Mutating a minibinder against a Microbulbifer thioredoxin

A tryptophan is the only aromatic residue in the site considered here, a patch of strand, loop and helix on a thiol-disulfide isomerase/thioredoxin from Microbulbifer.

Target sequence: MARESLTAILRVALLWLVAATSGCDSGTESLTDIDGNKIETDGRVLLVNYWAEWCAPCREEIPELNRFAREAEGVLVLGVNYDQLPAEATRKQIKKLGIEFPVLSADPAARWGQARPTVLPSTFVIGVDDRWRATLVGPQTEKSLHATVASLSAEGG

Starting sequence of the 64-residue minibinder: QRRITSSIQTDDNQLIFYDEEGNELIRYNPEPGDFAMILSDGLLYVIRDDKLYLFEDDELKLVA

Predicted structure:
Amino acid sequence: MARESLTAILRVALLWLVAATSGCDSGTESLTDIDGNKIETDGRVLLVNYWAEWCAPCREEIPELNRFAREAEGVLVLGVNYDQLPAEATRKQIKKLGIEFPVLSADPAARWGQARPTVLPSTFVIGVDDRWRATLVGPQTEKSLHATVASLSAEGG
Amino acid sequence: QRRITSSIQTDDNQLIFYDEEGNELIRYNPEPGDFAMILSDGLLYVIRDDKLYLFEDDELKLVA
């Protein structure tokens, strides 16, 4: 007797939840690179690295980031030019610095409710659920990135 | 509890962390090989010698 009443209440509640969440899903702007291409995250952990050409430790970590990006499974490395330069100037710096991972067209911090970093380099760690999990402050190595992703993925799934 | 929302690096490479009201929470002097991170609980963690520490009460405390 009570089983049928509970299922009816749950069905009504689920209808309202679906309508609300549908709006939220469609409202989030896609990530794009500096050429205007859509970034397919494909359920991967995101490492969002803030860099500037004038930042020596940023320049020193780029080879480490490049290696990590090539070898890591389930992780996507994305760059953000801290100076928010126009696309053409950013492309010149990407070439000069040897950045091999995609660089975003705009600063994405607000997507995750985060303030823009004020220490460079800084790297956001974004879970597969598109939620901010950590900010790595200062330069990283391929080894430290593997350890960080493994630790956060195991803790948060 | 007070959550870290911003940070600066001083000229002598000290990292200073602040809450959303601008109150100073932490002054941290990185050692070579340290990797600092702010996790979703708003706290400062440091990896040193392949071990994870929480920065609390002006010291690093090993996290099991």

All structures and binding effects described here were predicted by computation, and none is an experimental finding. The starting design had no well-defined placement on the target. Each mutant was made from the best design so far and compared with it, and mutated positions always refer to the binder.

1. A to N at position 36 was computed to be unfavorable. This position lies in the binder's fourth strand. With either alanine or the larger, polar asparagine, the binder's placement remained uncertain, so no contact could explain the decline. The starting design was retained.

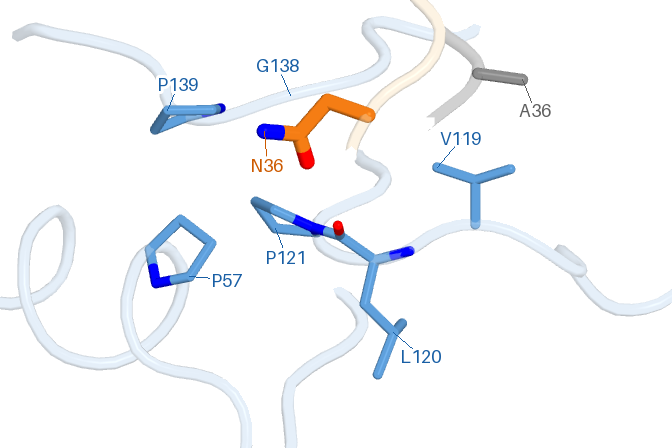
A to N at position 36 near target V119, P121 and P139, with the old binder laid onto the new pose, the old side chain gray, the new one orange and target residues blue. Dashes in these pictures mark polar contacts in a single prediction; the discussion ignores those that don't recur across predictions.

2. Q to I at position 9 left predicted binding about the same. The hydrophobic isoleucine, in the first strand, only grazed target V119, whereas the glutamine had no reliable placement. So marginal a contact apparently added little, and the mutation was not kept.

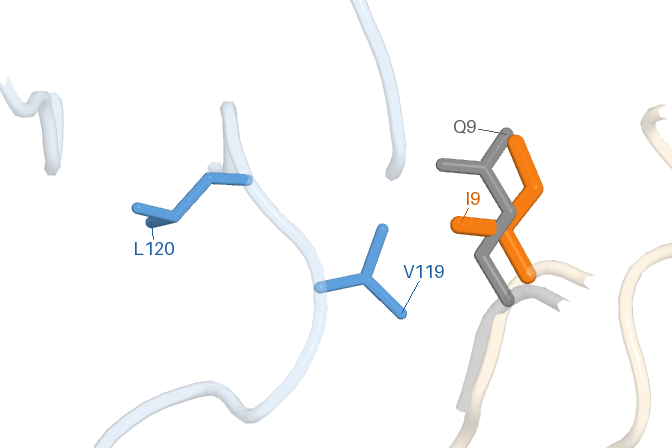
Q to I at position 9, with target V119 and L120.

3. With A to P at position 36, the modelled interaction got far stronger. The previously unsettled binder now rested its proline against target V137 and formed a backbone hydrogen bond with that residue. Proline has no amide hydrogen to donate, but its carbonyl can accept a bond. Its ring probably held the backbone in a shape suited to pairing with the target strand. This mutant became the best design so far.

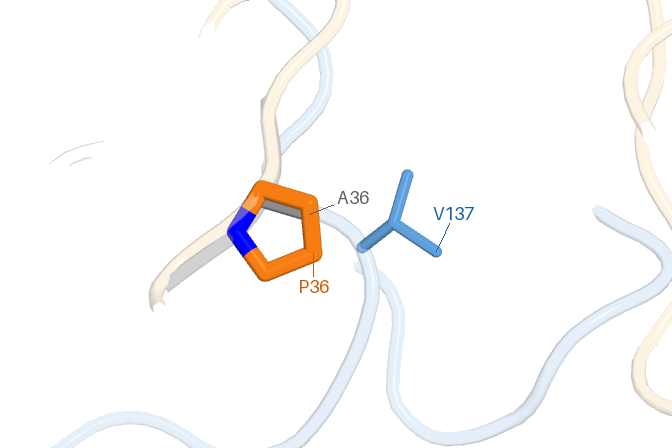
A to P at position 36, with target V137.

4. F to K at position 17 made the modelled interface deteriorate sharply. The phenylalanine, in the second strand, had only brushed target V137, and lysine found no lasting contact. Binder Q9 and L15 also lost their packing on target V119, as did binder P36 on target V137. The aromatic ring may therefore have supported its neighbors in a way that a flexible, charged chain could not. Phenylalanine stayed.

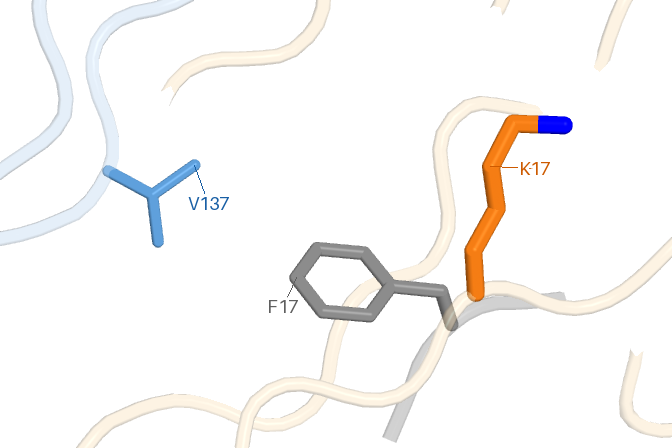
F to K at position 17, with target V137.

5. The mutant combining D to E at position 50 and L to D at position 52 was predicted to bind worse. In the loop at 50, glutamate preserved the salt bridge to target K143 and added packing against it. In the sixth strand, aspartate at 52 lost leucine's light touch on target S151, while binder L39 came away from target A134. The surviving salt bridge makes position 52 the likelier cause, although neither mutation was tested alone. Both were dropped.

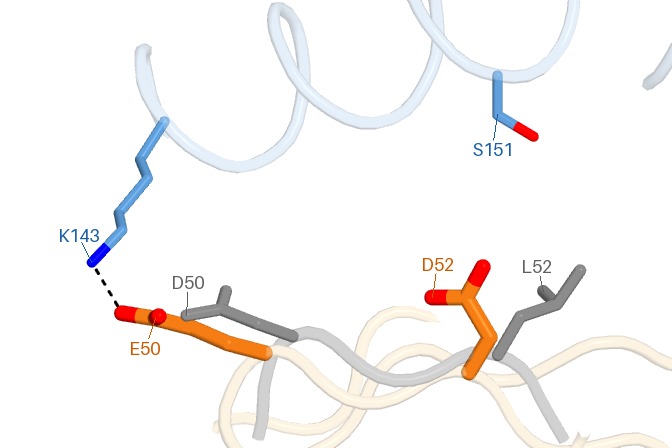
D to E at position 50 and L to D at position 52, with target K143 and S151.

6. Together, L to I at position 15 and P to R at position 36 were computed to be highly unfavorable. The binder adopted a different pose. Its second-strand leucine had packed against target V119 and V137, but isoleucine merely skimmed target T118. Arginine lay against target W54, without proline's packing or backbone bond at target V137. The two effects could not be separated, and the pair was discarded.

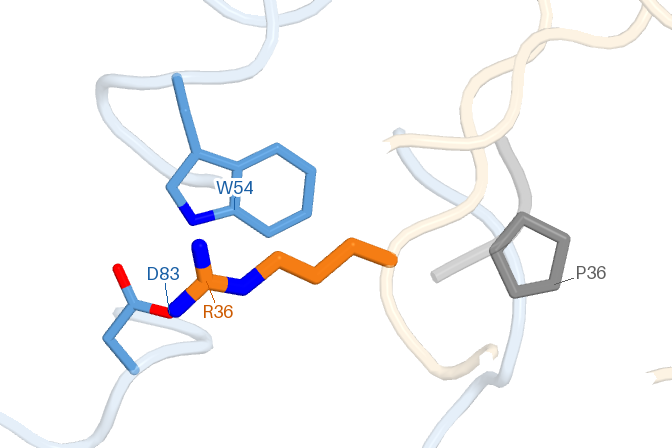
P to R at position 36, with target W54 and D83 and the old binder laid onto the new pose.

7. L to M at position 39 improved the modelled interface. Leucine in this fourth-strand position had packed against A134 in the target strand, whereas methionine lay against L152 in the target helix. Its longer, unbranched side chain plausibly reached a hydrophobic partner that leucine could not. The mutation was carried forward alongside P36.

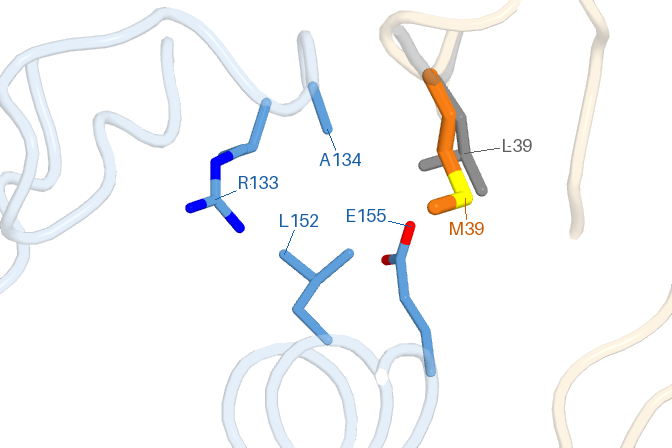
L to M at position 39, with target R133, A134, L152 and E155.

8. After F to S at position 35, the modelled interaction got weaker. The phenylalanine, also in the fourth strand, had covered target Q140, T141 and S144, where a loop meets the helix. Serine made only glancing contact with Q140 and S144. Although those target residues are polar, they seemed to favor a broad side chain over a small hydroxyl group. The mutant was set aside.

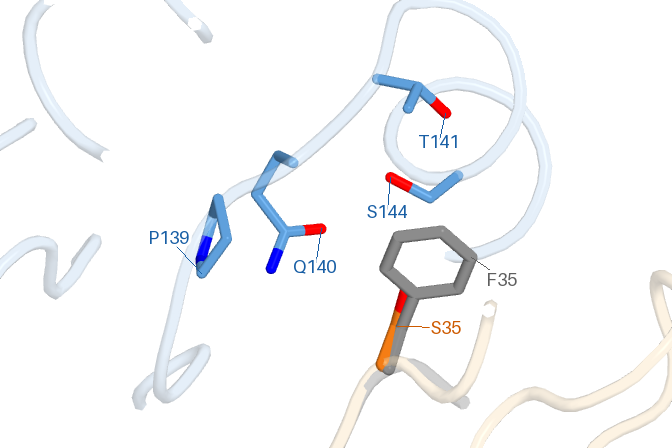
F to S at position 35, with target P139, Q140, T141 and S144.

9. Pairing P to G at position 36 with S to M at position 40 was predicted to be very harmful. The binder no longer had a dependable placement. Proline had engaged target V137, while the loop serine had packed against target W132 and R133 and made a backbone hydrogen bond to R133. Glycine's flexibility, methionine's bulk or both may have disrupted the strand pairing. Neither was kept.

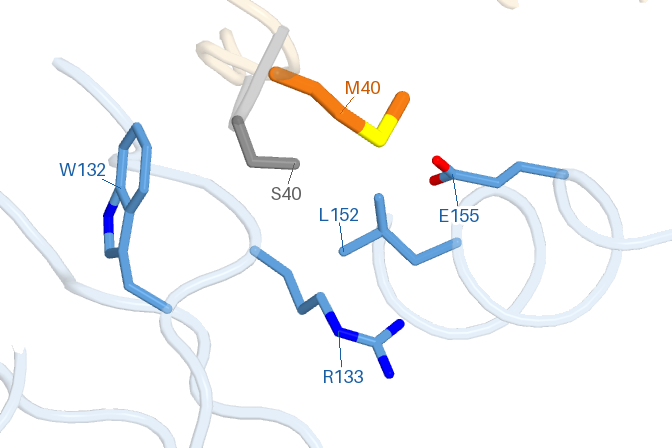
S to M at position 40, with target W132, R133, L152 and E155 and the mutant laid onto the earlier design's pose.

10. I to E at position 8 with F to H at position 35 was predicted to be harmless, though no gain. First-strand position 8 stayed at the fringe of target V119. Histidine kept the packing on target S144, gave up that on Q140 and T141, and hydrogen-bonded to the backbone of target P139. A polar ring may thus have traded coverage for a bond, although the two mutations could also have offset each other. The best design so far stood.

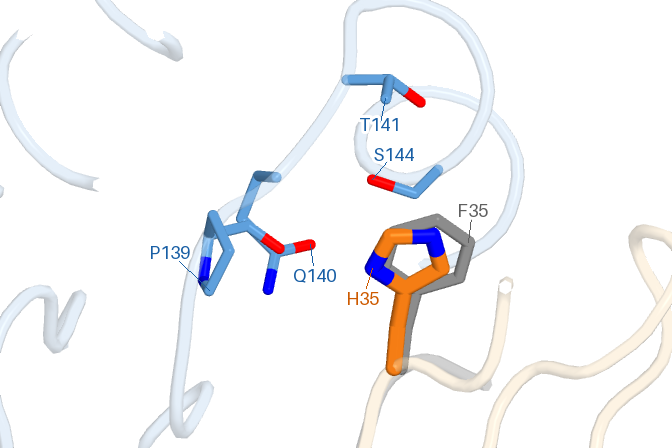
F to H at position 35, with target P139, Q140, T141 and S144.

11. The mutant with L to E at position 15 and F to Q at position 35 was predicted to bind far worse. Leucine had rested on target V137 and phenylalanine on target Q140, T141 and S144, but the new binder could not be placed reliably. A charge beside valine and the loss of a flat ring were both plausible liabilities, with their shares unknown. The pair was rejected.

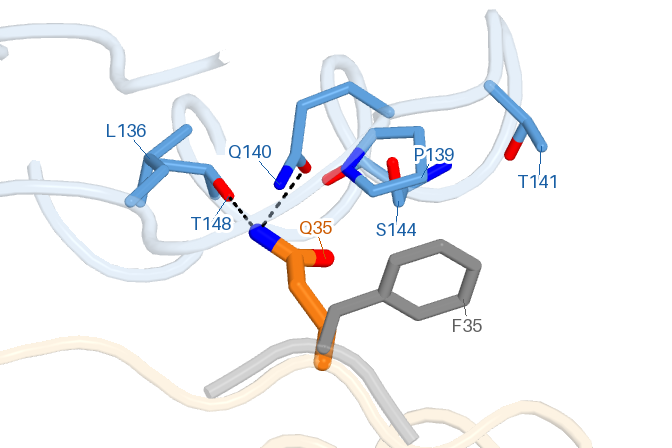
F to Q at position 35, with target L136, P139, Q140, T141, S144 and T148.

12. P to E at position 36 made the modelled interaction much weaker. Proline's packing and backbone bond at target V137 gave way to an uncertain pose. This single mutation showed how sensitive the position was, presumably because glutamate both freed the backbone and brought a charge toward a nonpolar partner. Proline was retained.

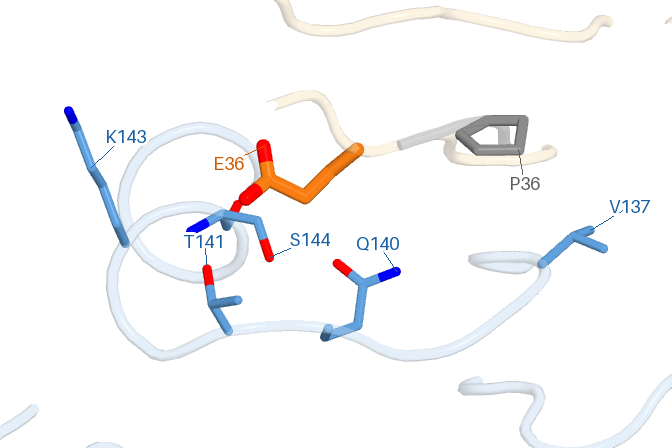
P to E at position 36, with target V137, Q140, T141, K143 and S144 and the mutant laid onto the earlier design's pose.

13. Q to A at position 9 had no appreciable effect on the modelled interface. Alanine packed against target V119, as glutamine had. Together with the earlier isoleucine result, this suggested that the position tolerated varied side chains and did not need glutamine's amide. The mutation was not adopted.

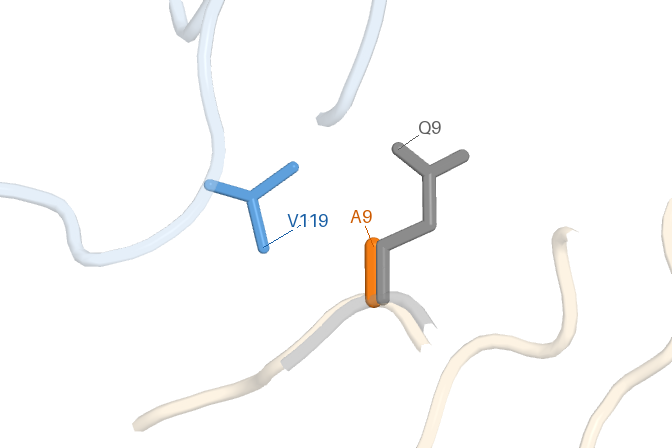
Q to A at position 9, with target V119.

14. S to A at position 7 and I to T at position 8 were jointly predicted to be helpful. In the first strand, position 7 kept its backbone hydrogen bond to target T118, and threonine lightly touched target T118 and V119, where isoleucine had touched only V119. Elsewhere, binder I38 gained packing on target W132. The small local differences did not clearly explain the gain, which might have reflected a subtle reseating. Both mutations entered the best design so far.

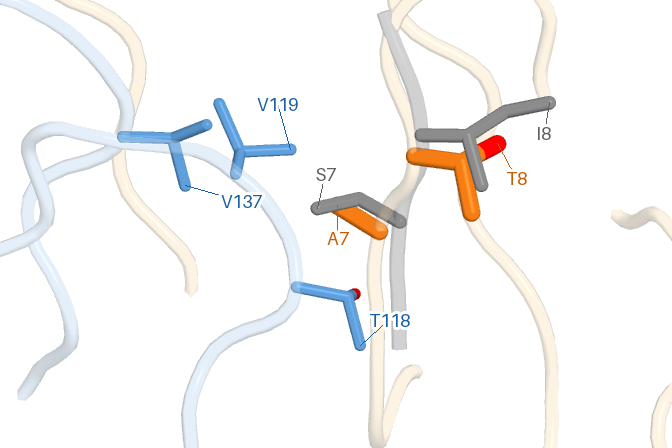
S to A at position 7 and I to T at position 8, with target T118, V119 and V137.

15. With D to R at position 50, the modelled interface deteriorated greatly. Aspartate had packed against target K143 and formed a salt bridge with it. Arginine held no steady contact, and binder I38 lost its packing on target W132. Reversing the charge probably turned attraction into repulsion, consistent with glutamate having preserved the bridge earlier. Aspartate remained.

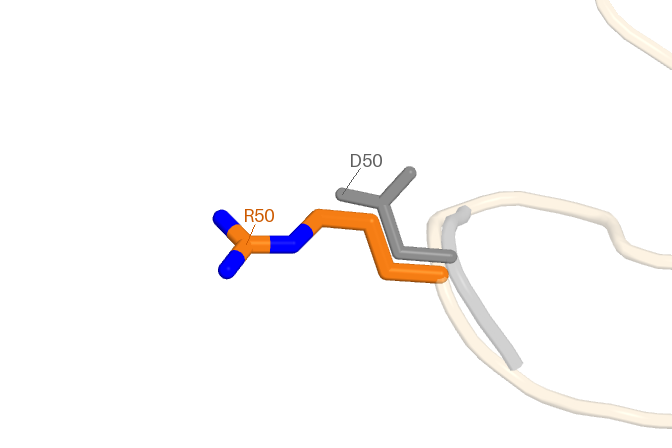
D to R at position 50, with the old binder laid onto the new pose and no target residue near enough to be drawn.

16. P to A at position 36, a return to the starting residue, was computed to be unfavorable. Both residues formed the backbone bond with target V137, but in the mutant, binder L52 no longer packed against target S151. Proline's advantage thus seemed to go beyond that bond, perhaps because its rigidity helped position the rest of the sheet. The reversion was not kept.

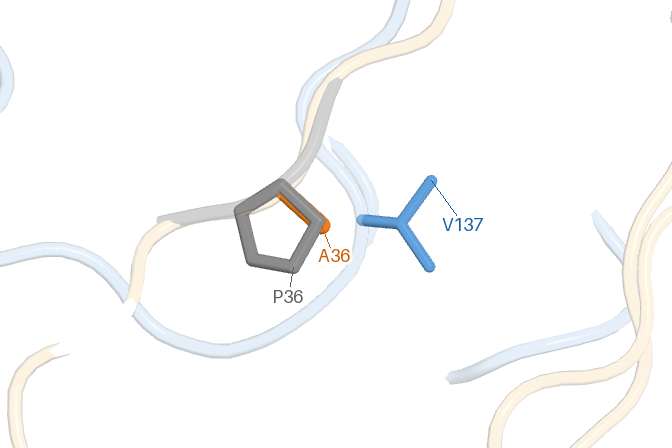
P to A at position 36, with target V137.

17. Predicted binding was essentially unchanged by I to V at position 47. In the fifth strand, isoleucine had packed against target A147, while the shorter valine just reached target A147 and T148. The missing carbon evidently mattered little, and isoleucine was left in place.

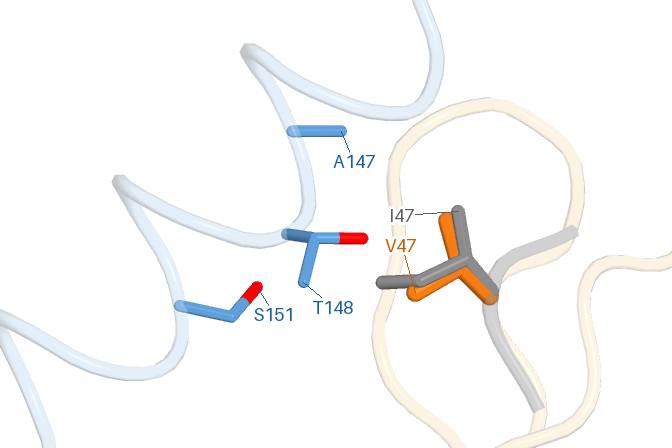
I to V at position 47, with target A147, T148 and S151.

The best design overall was mutant 14, which carried S to A at position 7, I to T at position 8, A to P at position 36 and L to M at position 39. It had a confidently modelled interface and was predicted to bind far better than the start.

Final sequence: QRRITSATQTDDNQLIFYDEEGNELIRYNPEPGDFPMIMSDGLLYVIRDDKLYLFEDDELKLVA

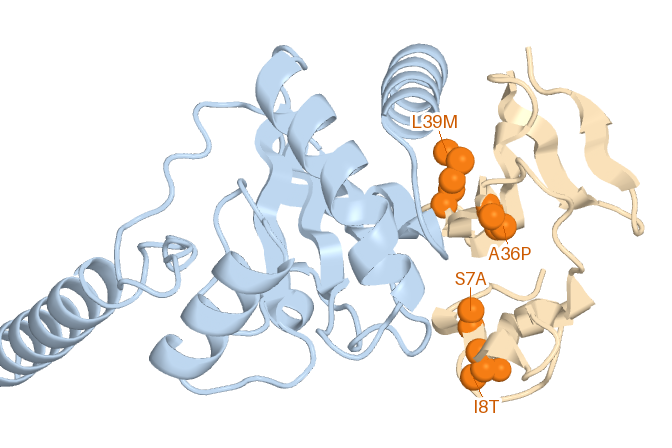
The whole final complex, with the target pale blue, the binder pale orange and the side chains that differ from the start as orange spheres.

For this target, the predictions favor pairing a binder strand with the target's own, through backbone bonds from binder P36 to V137, I38 to T135 and S40 to R133. Proline was the best residue tried at 36. Hydrophobic side chains accompany the pairing, with binder M37 on target L136, I38 on W132 and V137, and L15 on V137. Methionine is preferred to leucine at 39, where it reaches target L152, and phenylalanine at 17 appears to support the packing around it.

Along the target helix and the loop before it, the predictions favor a ring at binder position 35 over target S144, an acid at 50 facing target K143, and probably leucine at 52 against target S151. Positions 9 and 47 allow some latitude, while alanine at 7 and threonine at 8 were favored as a pair. The choices to avoid are replacing P36, shrinking F35 to serine, and placing a positive charge at 17 or 50. Acids at 15 and 52 and methionine at 40 are also suspect, although each was tested only alongside another mutation.